# Editing a nanobody against a Halobacterium repressor homolog

The target is a Halobacterium salinarum homolog of the phage PhiH1 repressor protein, and the sequence used here may be one domain of it.

Target sequence: MVREHSAWLRALDERLLEHLHEAGESNPMLMAEHPRFEEVGISSGQIRERCLQLADAGLAGMTGKGWFDVTTWGQQYLDVKVDSRHQPRRVL

Starting nanobody (VHH, 121 residues): QVQLQESGGGLVQAGGSLRLSCAASGTGFRILIGGWYRQAPGKEREFVAAITRDGLPFYADSVKGRFTISRDNAKNTVYLQMNSLKPEDTAVYYCAVLARYLTTGITKEYWGQGTQVTVSS

Predicted structure:
Amino acid sequence: MVREHSAWLRALDERLLEHLHEAGESNPMLMAEHPRFEEVGISSGQIRERCLQLADAGLAGMTGKGWFDVTTWGQQYLDVKVDSRHQPRRVL
Amino acid sequence: QVQLQESGGGLVQAGGSLRLSCAASGTGFRILIGGWYRQAPGKEREFVAAITRDGLPFYADSVKGRFTISRDNAKNTVYLQMNSLKPEDTAVYYCAVLARYLTTGITKEYWGQGTQVTVSS
């Protein structure tokens, strides 16, 4: 089920971007202990790997050593995913 | 450190073309994503187009087929070719760039001052 595995990774990426948008910059150790991620049992190491991939894609930004925040492009990505429910788009 | 210089805006008749350029000055960085947003009077700023590090383009539905985004990494420049322009394309166009600094890996977002595009009927 390759498509289901990819969908799970995409859901985790979206959850990470949403968290960074709501909480501001953070790091993988703090995120792993946050209820949003603790309930799914994701390790800080896996969070770090996904954050680094998101940063390489430009959807997250490395704001300091081991710290990440969502970028304008990451926010645009989230807005497209949410827009299907007729929510207003935020001006960038 | 990074400064964006936009050019290529102006007045054009409907059906015409313009090419916008956004040159990023400075050293020690690379552009991860470059793109364009626009804002017409009384409207919210909206996404127009973006291009990734690997050259993969993305477009707003309203400009697909008419606009082409490209980049020249040697010049740290992003281009927007706008064809078949319509009066509805009239807006201030803003270049936006996500830069990654090579030595630290830190990223920063930079925005141009905007360039006016006016399409007359």

The starting site included the target's Asp56, Trp73 and Gln76, all in helices, and Gly58 in a loop. The nanobody's Ile33, Ala96 and Leu98 gathered around Trp73, while its Arg53 and Arg100 formed salt bridges with Asp56. Further along CDR3, the binder reached the target's Met62, Gly64, Thr71 and Thr72.

All structures and binding outcomes here came from computer prediction, and none was measured in an experiment. Each step made one edit to the parent, meaning the best design so far, and was compared with it. Residues are numbered sequentially along each chain, without an antibody numbering scheme.

## Step 1: I33Q

The binder's Ile33, in CDR1, lay against the target's Gly58 and Trp73. Changing it to glutamine was predicted to diminish binding, and the edit was dropped. No reliable bound arrangement emerged, so the new contacts were unknown. A polar amide was probably a poor substitute for hydrocarbon beside the tryptophan ring.

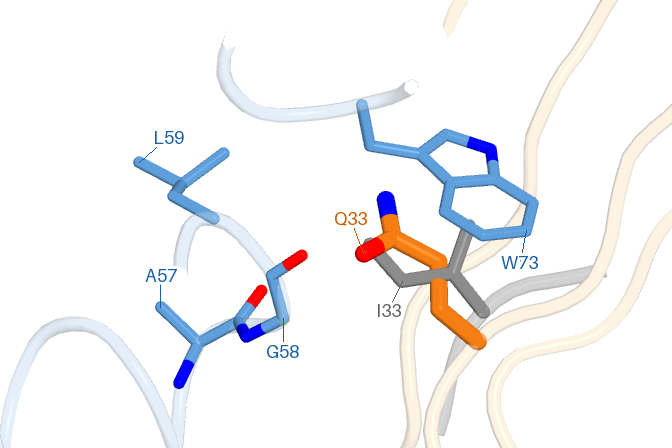
I33Q beside the target's Gly58 and Trp73, with the old side chain in gray, the new one in orange and target residues in blue. Here and below, any dashes link polar atoms that lie close in one sampled model; some don't hold up in repeat predictions, and the text doesn't count them.

## Step 2: I33F

The same isoleucine, with its contacts to target Gly58 and Trp73, was next replaced by phenylalanine. This variant underperformed in silico and was set aside, again without a trustworthy model of the complex. Hydrophobicity alone was evidently insufficient, perhaps because a rigid ring did not fit the space.

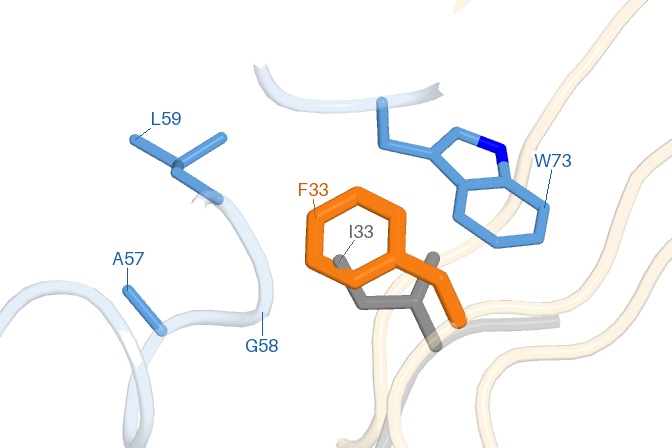
I33F with the target's Ala57, Gly58, Leu59 and Trp73.

## Step 3: E109R

In CDR3, the binder's Glu109 touched the target's Thr71 and Thr72 and hydrogen-bonded to both the side chain and backbone of Thr72. Reversing its charge with arginine was predicted to be tolerated, with no clear gain, so the parent stayed.

Arg109 only grazed target Thr72 and Trp73, and the nanobody shifted. Its Thr107 lost hydrogen bonds to the target's Met62 backbone, while its Phe47 gained contact with target Trp73 and Val80. Such gains may have offset the losses.

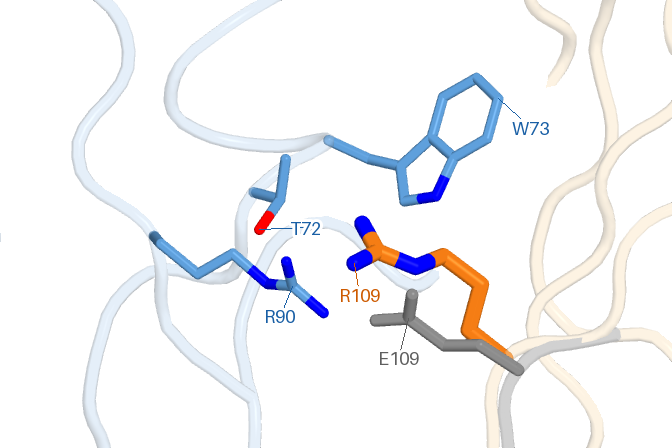
E109R near the target's Thr72, Trp73 and Arg90, with the old binder laid onto the new pose.

## Step 4: P57A

The binder's Pro57, in CDR2, had no consistent contact with the target. With alanine there, predicted binding was stronger, and this design became the parent.

Alanine made no lasting contact either, so direct interactions did not explain the gain. Proline restricts the backbone, and a small residue without that restriction may have let CDR2 settle more comfortably.

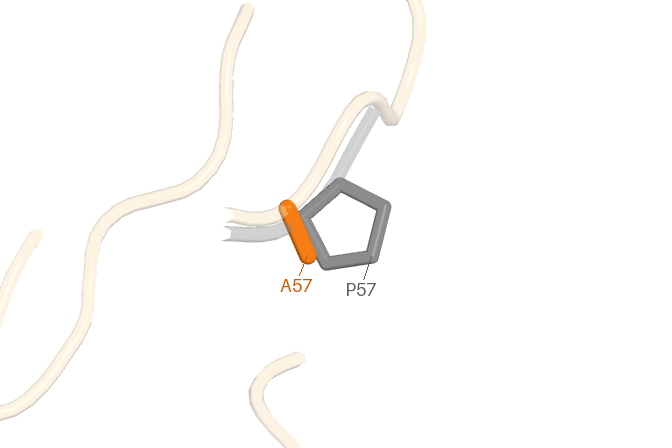
P57A, with no target residue near enough to be drawn.

## Step 5: L56F

Next door in CDR2, the binder's Leu56 also lacked a regular partner on the target. Substituting phenylalanine was predicted to boost binding, and the edit was carried forward with P57A.

The new ring rested against the target's Tyr77, while the salt bridge from binder Arg53 to target Asp56 disappeared. Phenylalanine offers a broader, flatter surface than leucine, and the aromatic contact plausibly outweighed the lost charge pair.

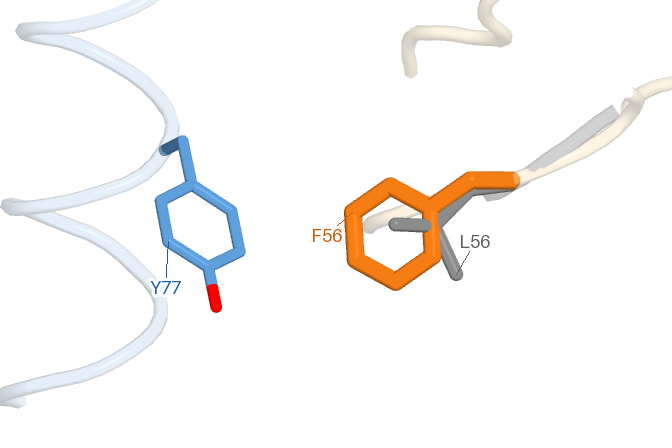
L56F and the target's Tyr77, with the old binder superimposed on the new pose.

## Step 6: I33V

Valine shortened the binder's Ile33, still in contact with target Gly58 and Trp73, by one carbon. The edit was predicted to be severely damaging and was discarded.

Valine kept both partners, but binder Leu98 lost target Gly58, and binder Arg100 lost its salt bridge to target Asp56. A new contact between binder Thr52 and target Leu59 did not compensate. With polar, larger and smaller replacements all faring worse, isoleucine's particular shape seemed to matter, possibly as a support for CDR3.

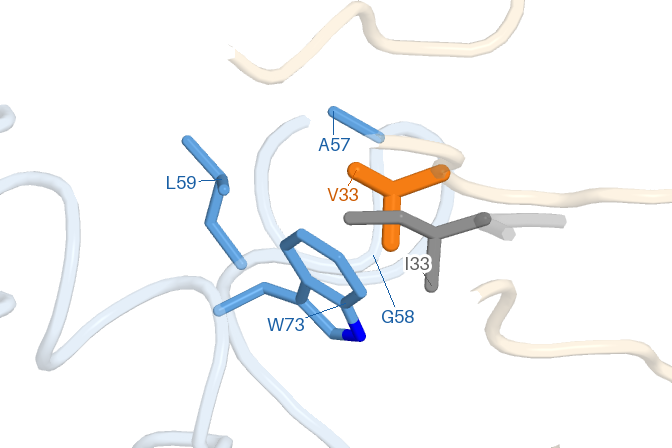
I33V alongside the target's Ala57, Gly58, Leu59 and Trp73.

## Step 7: L98Q

The binder's Leu98, in CDR3, shared target Gly58 and Trp73 with Ile33. Replacing it with glutamine was expected to reduce affinity, so leucine was retained.

Gln98 still met Trp73 but no longer reached Gly58. Because glycine has no side chain, a branched hydrocarbon tip can lie close to its backbone, and glutamine probably covered that surface less well.

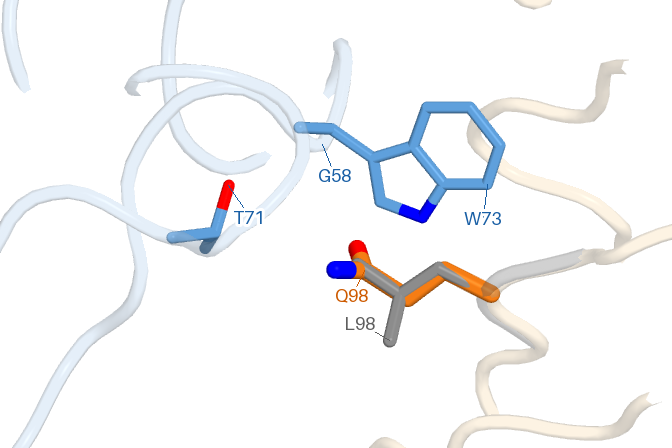
L98Q with the target's Gly58, Thr71 and Trp73, the old binder overlaid on the new pose.

## Step 8: L32I

In CDR1, the binder's Leu32 sat against the target's Gly58. Its isomer isoleucine gave much weaker predicted binding and was not kept.

Ile32 merely brushed the target from Ala55 to Gly58. Isoleucine branches closer to the backbone than leucine does, which likely put the same bulk in a less useful place.

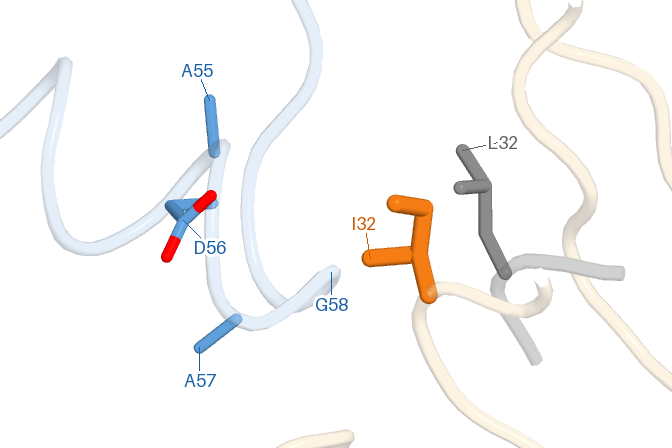
L32I next to the target's Ala55, Asp56, Ala57 and Gly58.

## Step 9: A57I

The binder's Ala57, introduced in step 4 and without a stable target contact, was enlarged to isoleucine. This design underperformed badly in silico, and alanine stayed.

Isoleucine found no partner, yet the nanobody moved. Its Leu32, Tyr37 and Phe47 lost target Gly58, Trp73 and Val80, respectively, while CDR3 regained starting contacts with target Met62 and Thr71. Since alanine did better than both proline and isoleucine, this position may have needed a small residue that left the backbone unstrained.

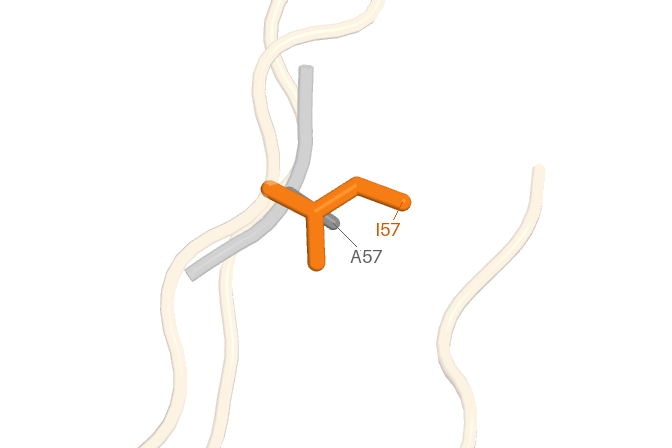
A57I, with the old binder laid onto the new pose and no target residue within drawing range.

## Step 10: F58I

The binder's Phe58, in CDR2, touched the target's Leu59, Gln76, Tyr77 and Val80. Exchanging it for isoleucine was predicted to diminish binding sharply, and the parent was kept.

The variant could not be placed on the target with confidence. The ring had linked a target loop to a helix, a span that a shorter aliphatic side chain probably could not cover.

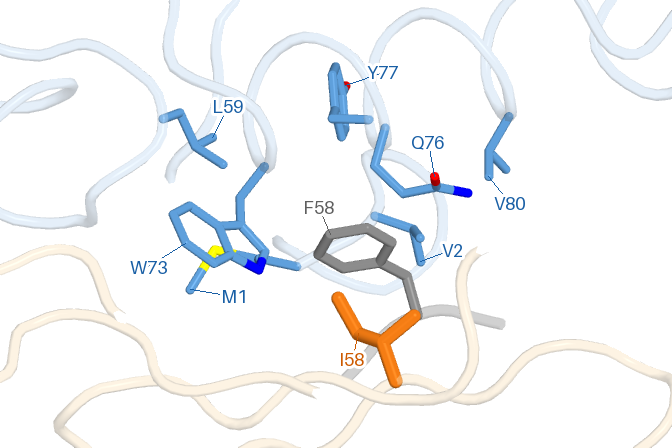
F58I among target residues including Leu59, Trp73, Gln76, Tyr77 and Val80.

## Step 11: A50I

At the start of CDR2, the binder's Ala50 touched the target's Trp73. Isoleucine here was predicted to be damaging and was rejected.

Ile50 still contacted Trp73, but the nanobody was displaced, and its Leu32, Tyr37 and Phe47 lost the same packing as in step 9. Gains included a hydrogen bond from binder Tyr37 to target Trp73 and the salt bridge from binder Arg53 to target Asp56. The extra bulk likely kept the tryptophan from seating as before.

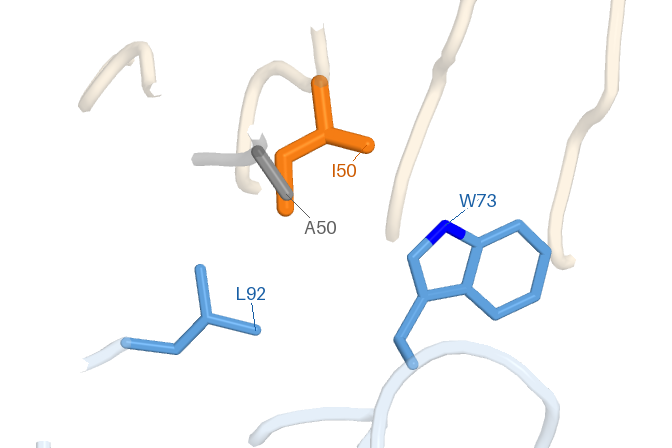
A50I with the target's Trp73 and Leu92.

## Step 12: D54N

The binder's Asp54, in CDR2, had no persistent target contact. Converting it to asparagine, similar in shape but uncharged, was expected to enhance affinity. The new parent therefore carried P57A, L56F and D54N.

Asn54 settled against the target's Trp8. Binder Phe56 added target Trp8 and Leu9, and binder Thr52 reached target Leu59. Binder Tyr37 lost packing with target Gln76, and binder Glu109 lost a hydrogen bond to target Trp73. A neutral amide is less costly to shield from water than a carboxylate, which may have let CDR2 approach this hydrophobic patch.

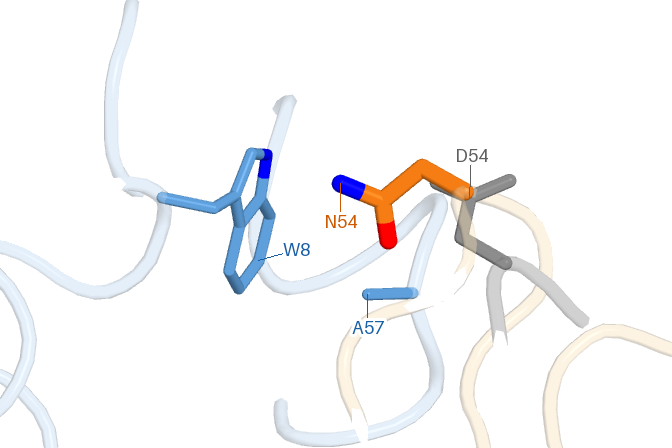
D54N near the target's Trp8 and Ala57.

## Step 13: R53K

In this parent, the binder's Arg53 in CDR2 formed a salt bridge with the target's Asp56. Lysine left predicted binding about the same and was not adopted. It preserved the bridge and also lay against Asp56, suggesting that either positive side chain could serve.

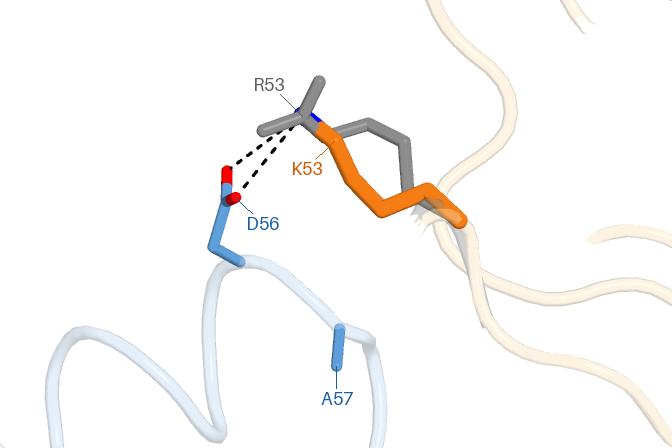
R53K facing the target's Asp56 and Ala57.

## Step 14: G34Y

The binder's Gly34, in CDR1, was only in glancing contact with the target's Trp73. Predicted binding was weaker with tyrosine, so glycine remained.

The large ring made no consistent target contact. The contacts gave little explanation, though tyrosine may have crowded its binder neighbors or disturbed a backbone shape suited to glycine.

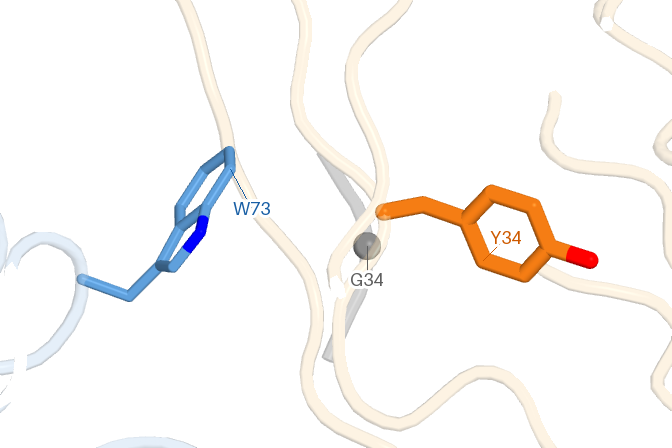
G34Y and the target's Trp73.

## Step 15: G55H

In CDR2, the binder's Gly55 skimmed the target's His5. Histidine at this position was predicted to be tolerated but offered no advantage, and the parent was unchanged. It formed no regular contact and probably stayed exposed to solvent at the rim of the interface.

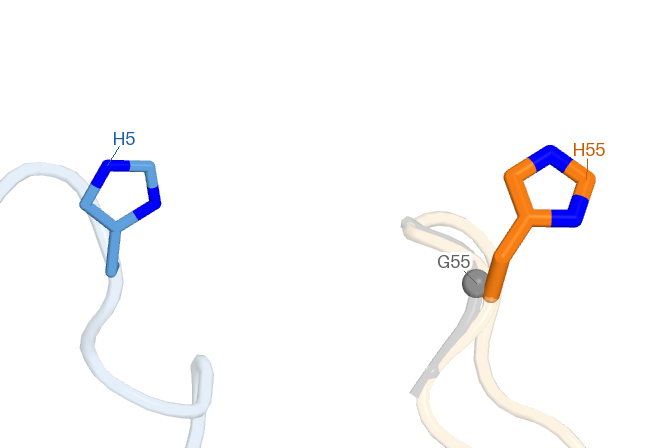
G55H near the target's His5.

## Step 16: Y59F

The binder's Tyr59, at the end of CDR2, made only slight contact with the target's Val80. Removing its hydroxyl by changing to phenylalanine made little difference in silico, and tyrosine was kept.

The faint contact persisted, while a hydrogen bond from binder Asp61 to target Ser84 was lost. Neither that bond nor the hydroxyl appeared essential.

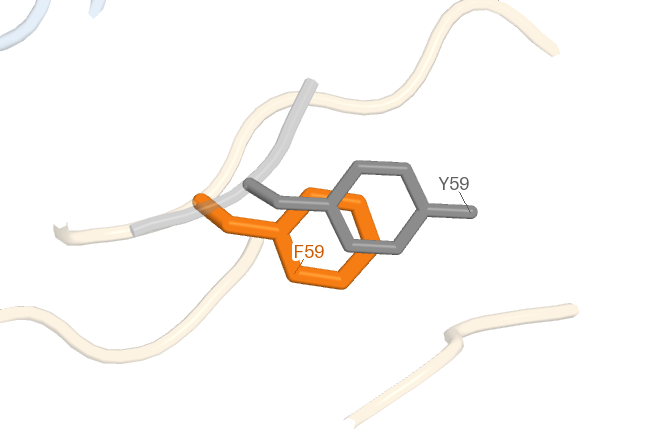
Y59F, with no target residue close enough to appear.

## Step 17: L98I

The binder's Leu98, lying on target Gly58 and Trp73, was changed to isoleucine. This was expected to reduce affinity greatly, and the edit was abandoned.

Ile98 touched target Thr71 and Trp73 but not Gly58. Binder Phe47 and Glu109 gained contacts with target Trp73, and binder Asp61 lost its bond to target Ser84. Both replacements tried at position 98 gave up Gly58, suggesting that leucine's reach to that residue mattered.

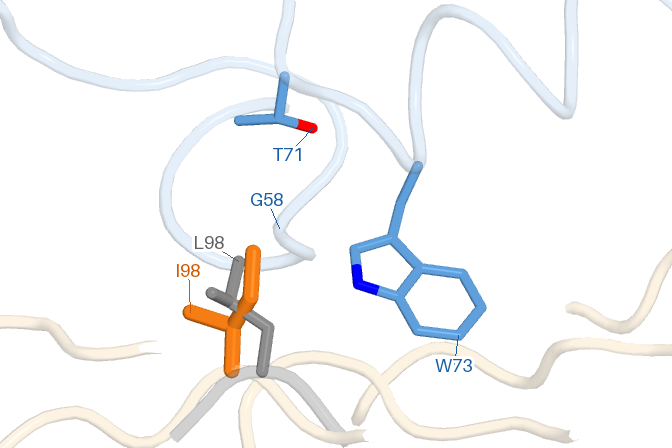
L98I with the target's Gly58, Thr71 and Trp73.

## Step 18: V97W

In CDR3, the binder's Val97 lay at the fringe of the target's Trp73. The tryptophan variant underperformed in silico and was not taken forward.

Trp97 came into no fuller contact, although binder Glu109 gained a hydrogen bond to target Trp73. The contacts did not account for the decline. One possibility is that the bulky ring strained the base of CDR3.

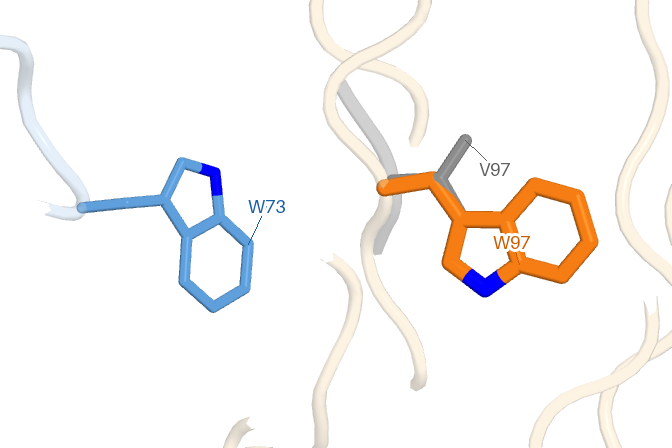
V97W beside the target's Trp73.

## Step 19: A99V

The binder's Ala99, also in CDR3, had no lasting target contact. With valine, predicted binding was essentially unchanged, so the parent stood.

Val99 likewise found no partner. Binder Glu109 gained its hydrogen bond to target Trp73, and binder Asp61 lost its bond to target Ser84. The position seemed to have room for modest bulk without benefiting from it.

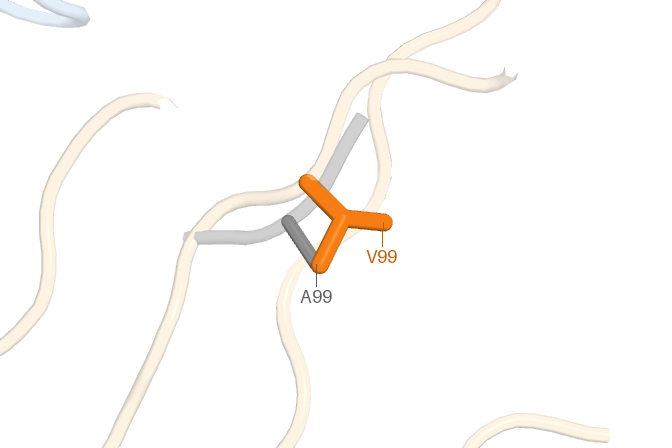
A99V, with no target residue nearby to draw.

## The resulting design

The best design was the parent from step 12, with D54N, L56F and P57A, all in CDR2. Its predicted binding was far stronger than that of the starting nanobody, although the modelled interface was only moderately certain.

Final sequence: QVQLQESGGGLVQAGGSLRLSCAASGTGFRILIGGWYRQAPGKEREFVAAITRNGFAFYADSVKGRFTISRDNAKNTVYLQMNSLKPEDTAVYYCAVLARYLTTGITKEYWGQGTQVTVSS

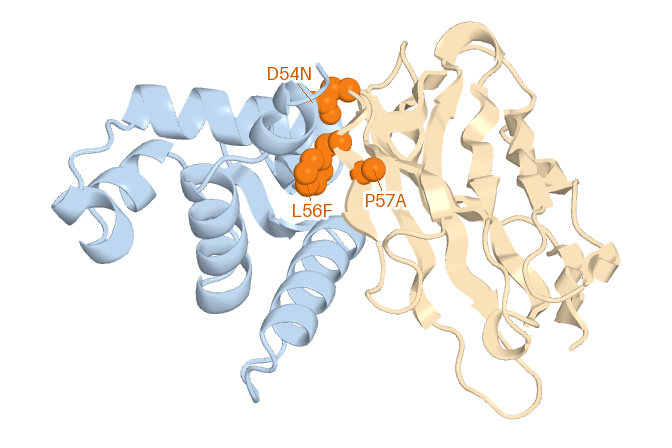
The whole final complex, with the target in pale blue, the binder in pale orange and the side chains that differ from the start as orange spheres.

## What this target wants from a binder

The predictions favor a closely fitted hydrophobic surface over the target's Gly58 and Trp73. On the binder, that meant Leu32, Ile33 and Leu98, with a small Ala50 leaving room for the tryptophan and Tyr37 and Ala96 also touching it.

They also favor aromatic side chains in CDR2. Binder Phe58 covered target Leu59, Gln76 and Tyr77, while binder Phe56 extended the interface across target Tyr77, Trp8 and Leu9. Beside these, the binder did best in silico with neutral asparagine at 54 and small alanine at 57. Either arginine or lysine at binder position 53 paired with target Asp56, and the edits tried at binder positions 55, 59, 99 and 109 mattered little.

The changes to avoid, according to the predictions, are polar replacements at binder positions 33 and 98, loss of the ring at 58, and added bulk at 34, 50, 57 or 97. Seemingly conservative swaps deserve equal caution: I33V, L32I and L98I were among the most damaging edits in silico, suggesting that the target's Gly58 and Trp73 call for side chains of the right length and branching as well as hydrophobic character.